# Side-chain swaps in a minibinder against a DUF433 protein

The target was a DUF433 domain-containing protein from Tardiphaga sp., possibly a single domain of it.

Target sequence: MTSVVVRNPEVLGGRPVFRGTRVPVEVLFENLEHGMSIDEIIESYPGLCREDVIACLEEASGSLKAAAL

Starting minibinder, 85 residues: LDLDKVEFESEEEKRRVKRVTAGVSSEAIAEFLRELITLMPGFAEEVREAIREIAAGRSERSSRKLLAQLRILARFIEIRRALRQ

Modelled complex:
Amino acid sequence: MTSVVVRNPEVLGGRPVFRGTRVPVEVLFENLEHGMSIDEIIESYPGLCREDVIACLEEASGSLKAAAL
Amino acid sequence: LDLDKVEFESEEEKRRVKRVTAGVSSEAIAEFLRELITLMPGFAEEVREAIREIAAGRSERSSRKLLAQLRILARFIEIRRALRQ
Repeated sequence: MTSVVVRNPEVLGGRPVFRGTRVPVEVLFENLEHGMSIDEIIESYPGLCREDVIACLEEASGSLKAAAL
Repeated sequence: LDLDKVEFESEEEKRRVKRVTAGVSSEAIAEFLRELITLMPGFAEEVREAIREIAAGRSERSSRKLLAQLRILARFIEIRRALRQ
């Protein structure tokens, strides 16, 4: 669990959100699936910052560190 | 996760995902998907089962949720490479 991702039962039923926001982390990944850039995503969601998005991606990719990146 | 056992919606999509994930082991792909479903809990049961079926040597007919996560993986690798350049 990263410090940038929070799960609070009072926020969206406990779904993972970016800290300090009500933006679901799953929204990041859904938008990435559809081809949006990080900058496009940040512009679409007030309160979401580039540093937190990148930190989330780095934490989610722990297993890929060993693979070739 | 052995991508050759995944039934993609098209050969073009399969080739793209394989090209982007070249150099990423089957084990690392599976680990990434297991981490990703902790952030996307609505996908968890279907993707976890799909990974088990493929690891057991059974072919997996299109799981929309598995395919979505493989697209996310490919996109993530592209972004990581761009940030490293």

The site was largely helical, with nonpolar target residues such as F29, L32, L57 and L64 alongside polar E26, E33, S61 and S63. The binder met it mainly through helices 2 and 4. Every structure and binding effect described here was computed, not measured. Each mutant was compared with the parent sequence, meaning the best design up to that point.

## A28->N + F76->I

A28->N + F76->I gave a large predicted loss, with no reliable model of the complex. Binder A28 had only grazed the target, whereas F76 had rested against target L57, S61 and L64. Isoleucine may have filled that space less well, but neither swap was tested alone.

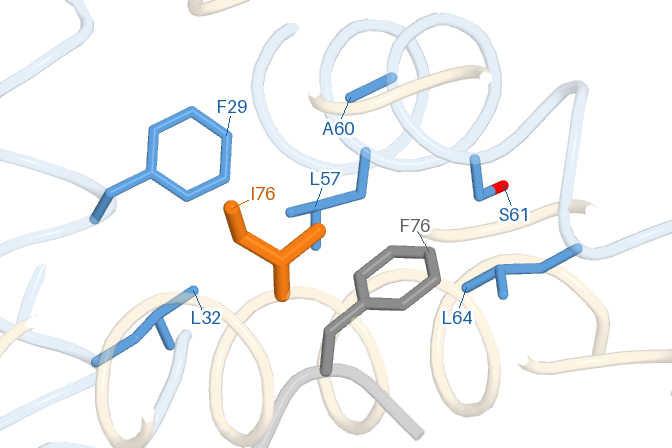
F76->I overlaid on the parent's pose near target F29, L57 and L64, with the old side chain gray, the new one orange and target residues blue. These views use one predicted model apiece and draw its polar contacts as dashes; the text counts only contacts that most of the models share.

## E31->K + L36->V + I72->S

E31->K + L36->V + I72->S was predicted to impair binding severely, and the binder could not be placed with confidence. Binder L36 and I72 had both covered target F29, so shrinking them plausibly removed nonpolar contact. The charge also reversed at binder position 31, beside target S63.

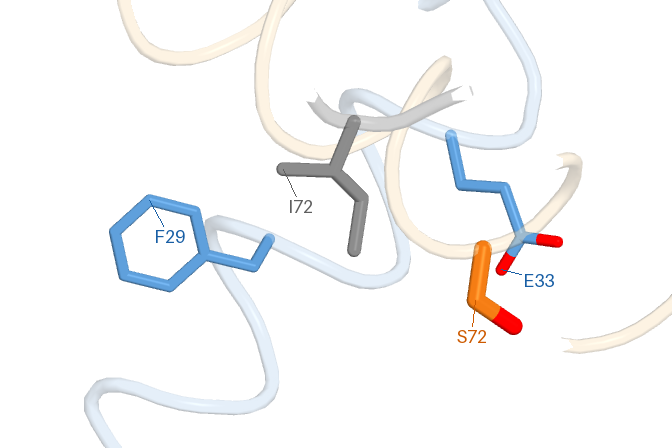
I72->S overlaid on the parent's pose, with target F29 and E33.

## L39->Y + F43->Y

With L39->Y + F43->Y, the modelled interaction stayed about as strong, and the parent was kept. Binder Y39 retained leucine's contacts with target V5, V25 and F29, reached A60 and hydrogen-bonded to E59. Binder Y43 newly met target E26 and hydrogen-bonded to E30. Possibly offsetting this, binder F76 lost target L64 and binder I79 lost target L32.

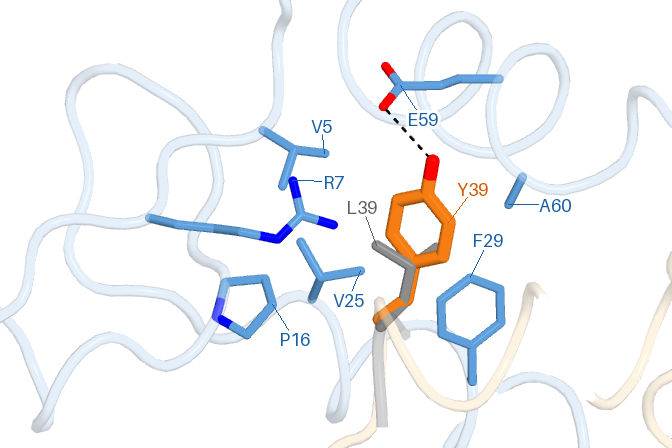
L39->Y among target V5, V25, F29, E59 and A60.

## L39->W + I77->Y + R81->W

The L39->W + I77->Y + R81->W mutant was far less likely to bind, by the model, and had no dependable pose. Tryptophan may have been too bulky for the space by target V5, V25 and F29. However, large rings also replaced binder I77, which had brushed target L64, and R81, which had lacked a lasting contact.

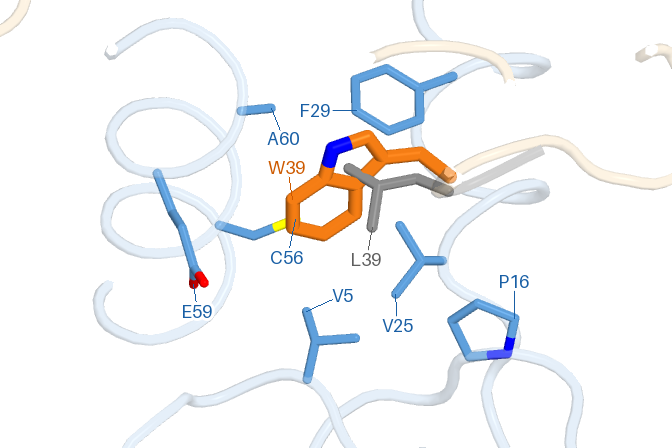
L39->W with target V5, P16, V25 and F29.

## A28->N + L36->I

A28->N + L36->I was predicted to be highly damaging, leaving the binder's placement uncertain. A polar amide replaced an alanine near target S63, L64 and A67, while the side chain against target F29 became beta-branched, a shape less favorable in helices. The contacts did not reveal which mattered.

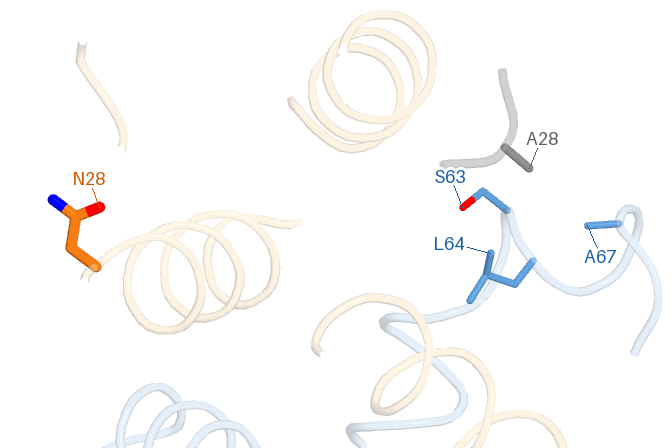
A28->N overlaid on the parent's pose, with target S63, L64 and A67.

## F76->K + R80->S

A large predicted loss followed F76->K + R80->S, and no trustworthy complex emerged. Lysine put a charge where the binder's ring had met target L57 and L64, probably a poor match for leucines. Serine was likely too short to keep arginine's hydrogen bond to target S61.

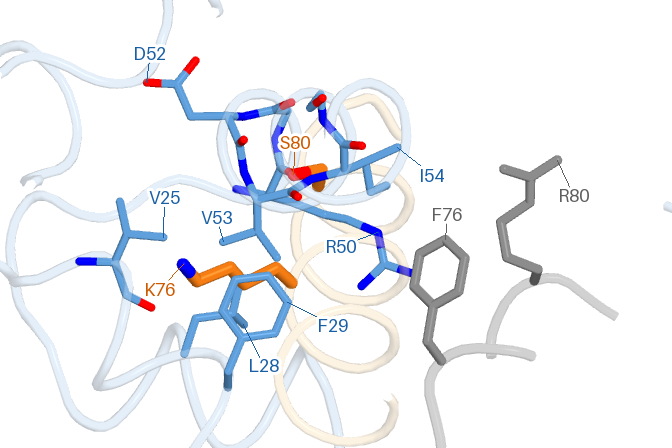
F76->K + R80->S overlaid on the parent's pose, with target residues including V25, F29 and I54.

## L39->I + R71->K

L39->I + R71->K made the modelled interaction much weaker, with no well-defined pose. Both swaps preserved chemical class but changed shape. Isoleucine may have fitted target V5, V25 and F29 less well, and lysine may not have reproduced arginine's salt bridge to target E33.

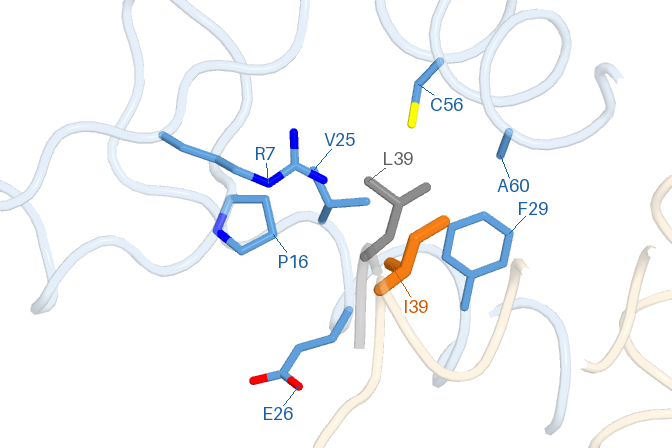
L39->I with target P16, V25, F29 and A60.

## L39->Y + R80->L + A82->E

L39->Y + R80->L + A82->E was predicted to improve binding, and this mutant became the parent sequence. Binder Y39 added target A60 to leucine's contacts. Binder L80 exchanged the hydrogen bond to target S61 for nonpolar contact with L69, which binder R84 also reached. E82 stayed clear of the target. Broader nonpolar coverage may explain the gain, though no swap was isolated.

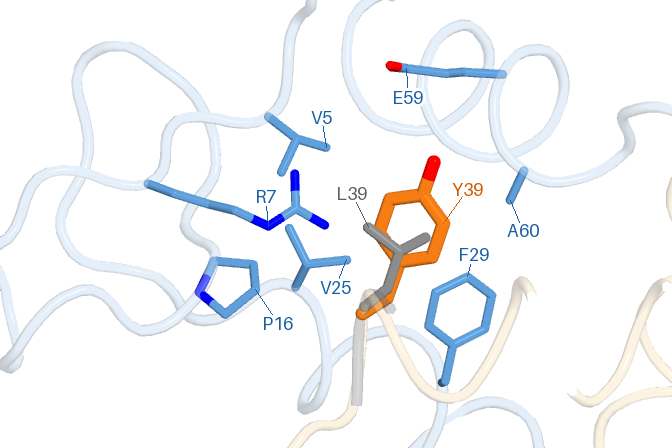
L39->Y beside target V5, V25, F29 and A60.

## F43->Y + A74->V

F43->Y + A74->V brought a large predicted gain and was carried forward. Binder F43 had only skimmed target E30; tyrosine lay against E26 and E30, its hydroxyl well suited to the hydrogen bond it made with E30. New hydrogen bonds also joined binder Y39, G42 and R75 to target E59, E26 and the L32 backbone, respectively. V74 made no persistent contact but may have helped indirectly, since the two tyrosines had earlier brought no net gain.

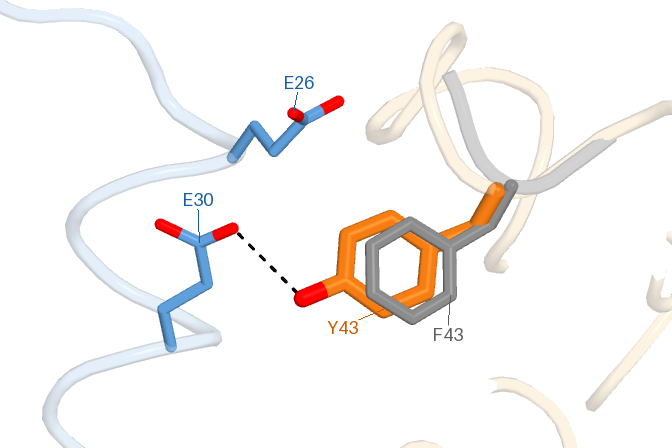
F43->Y with target E26 and E30.

## Y43->F + R71->L

Y43->F + R71->L weakened the modelled interaction greatly. Binder F43 still touched target E26 and E30 but lacked the hydroxyl for hydrogen bonding. L71 lost the salt bridge to target E33, and binder R75 lost its hydrogen bonds to the target backbone at L32 and M36. Together, these losses suggested that this acidic surface favored polar partners.

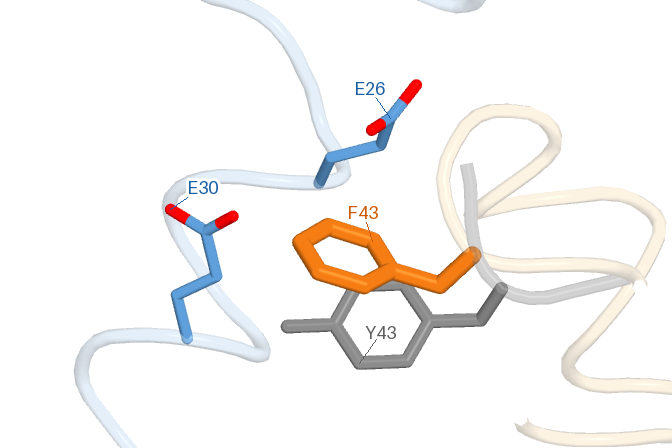
Y43->F with target E26 and E30.

## A28->N + E35->N

A28->N + E35->N was predicted to be advantageous and supplied the next parent sequence. Binder E35 had scarcely reached target A60, whereas N35 hydrogen-bonded to its backbone. Removing a negative charge near target E59 may also have helped. N28 remained peripheral, and target L64 gained binder V24 while losing F76. Although A28->N had appeared in earlier predicted losses, it was evidently acceptable in this setting.

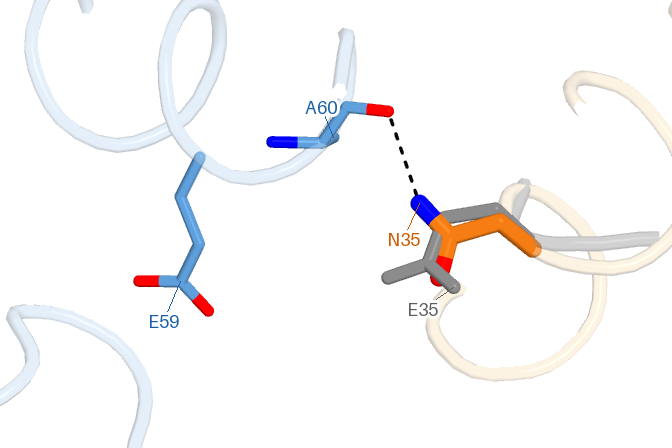
E35->N with target E59 and A60.

## L36->I + F76->I

L36->I + F76->I was predicted to be tolerated, with no clear gain, so the parent stood. Binder I36 still met target F29; I76 kept F29 and L57 but lost A60 and S61. New hydrogen bonds from binder N28 to the target backbone at S63 and K65 may have compensated. Both swaps had accompanied large predicted losses in the starting design, suggesting that context mattered.

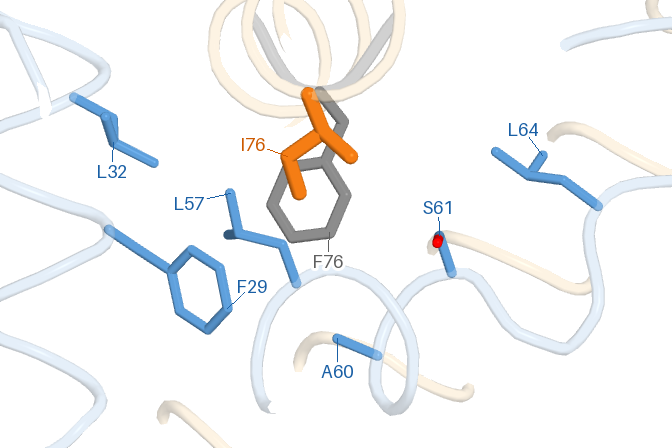
F76->I with target F29, L57, A60 and S61.

## E31->D + Y43->W

By the model, E31->D + Y43->W left the binder much less likely to bind, and it was dropped. The shorter binder D31 lost the hydrogen bond to target S63. W43 hydrogen-bonded to target E26 but gave up tyrosine's close fit and its bond to E30. Side-chain reach and donor position probably mattered, though the effects could not be separated.

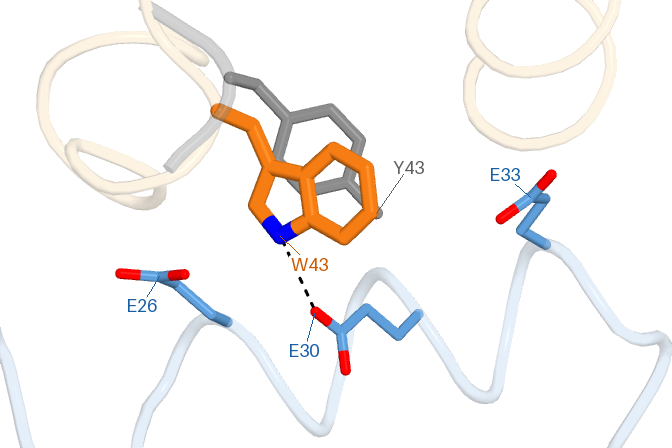
Y43->W with target E26, E30 and E33.

## Y43->F + L80->P

For Y43->F + L80->P, the predicted loss was large and the pose unresolved. The binder lost both the hydroxyl that had bonded to target E30 and the leucine that had met target L69. Proline, which lacks a backbone hydrogen-bond donor, may also have distorted helix 4.

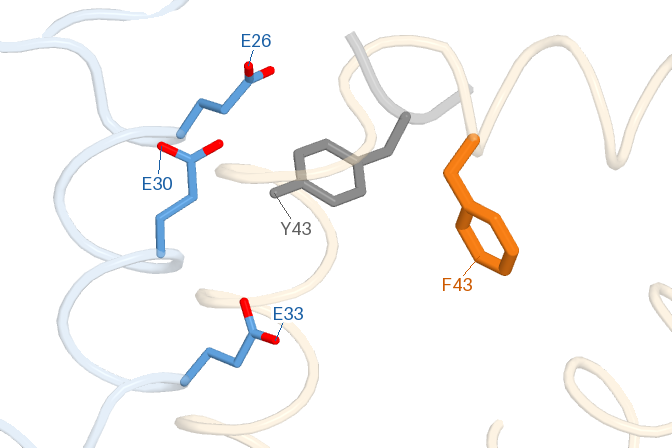
Y43->F overlaid on the parent's pose, with target E26, E30 and E33.

## V24->I + A30->R + L36->I

V24->I + A30->R + L36->I was predicted to impair binding and was not retained. Binder I24 kept target L64 and A68, I36 kept target F29, and R30 stayed off the interface. These contacts did not explain the loss. Elsewhere, the binder R71 salt bridge and the hydrogen bonds from N35 and R75 to the target backbone at A60 and L32 disappeared, perhaps through a small shift.

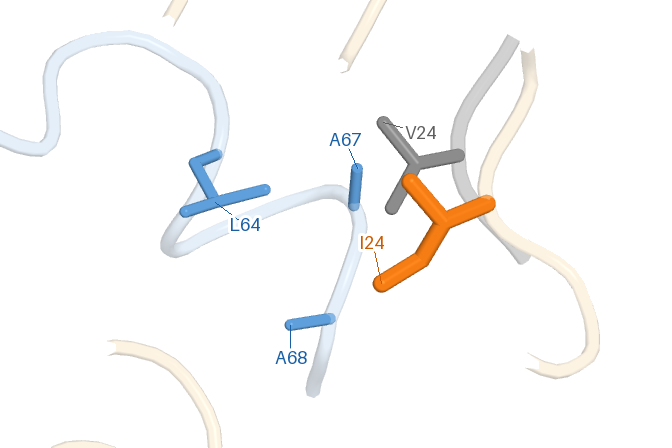
V24->I with target L64, A67 and A68.

## A30->R + I37->L

A30->R + I37->L left predicted binding essentially unchanged, and the parent remained. Neither binder position engaged the target consistently before or after, which fitted the neutral result.

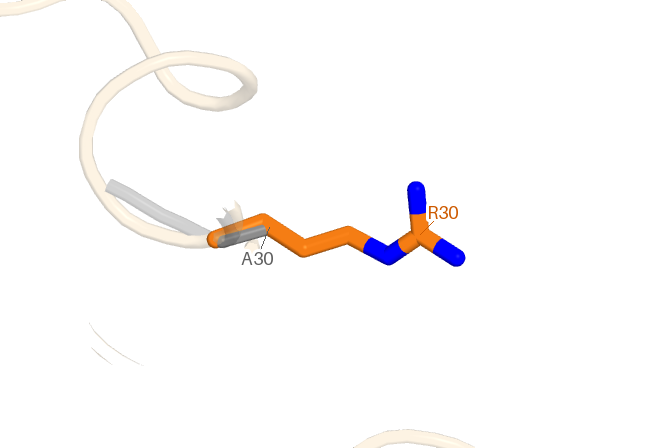
A30->R, with no target residue near enough to be drawn.

## The final design and the target's preferences

The best design carried A28->N + E35->N + L39->Y + F43->Y + A74->V + R80->L + A82->E. Its modelled interface was confident, and its predicted binding was far stronger than the starting design's.

Final sequence: LDLDKVEFESEEEKRRVKRVTAGVSSENIAEFLRNLITYMPGYAEEVREAIREIAAGRSERSSRKLLAQLRILVRFIEILRELRQ

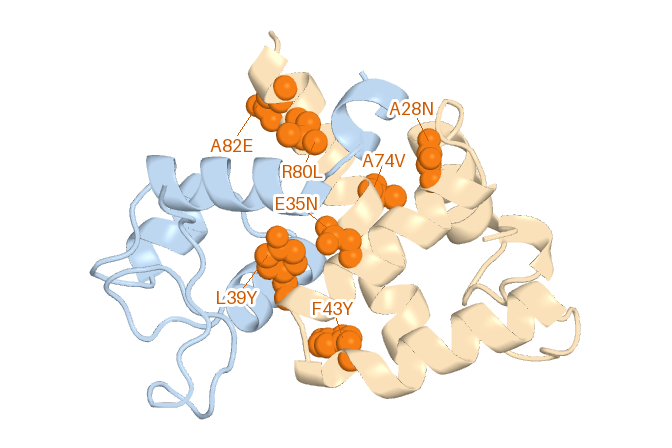
The final complex, with the target pale blue, the binder pale orange and side chains that differ from the start as orange spheres.

The predictions favored a nonpolar center: binder L36, M40, I72 and F76 around target F29, with F32 and L73 against target L64, and L80 against target L69. Isoleucine at binder 36 and 76 was tolerated in one improved background. Tyrosine suited binder 39, pairing a ring for target V5, V25 and F29 with a hydroxyl for E59.

Around that center, the models favored polar partners of suitable reach: binder Y43 for target E30, R71 for E33, E31 for S63, and N35 and R75 for the target backbone.

Swaps to avoid, judged only from combinations with predicted losses, included tryptophan or isoleucine at binder 39, replacement of E31, Y43 or R71, serine at 72, lysine at 76 and proline at 80.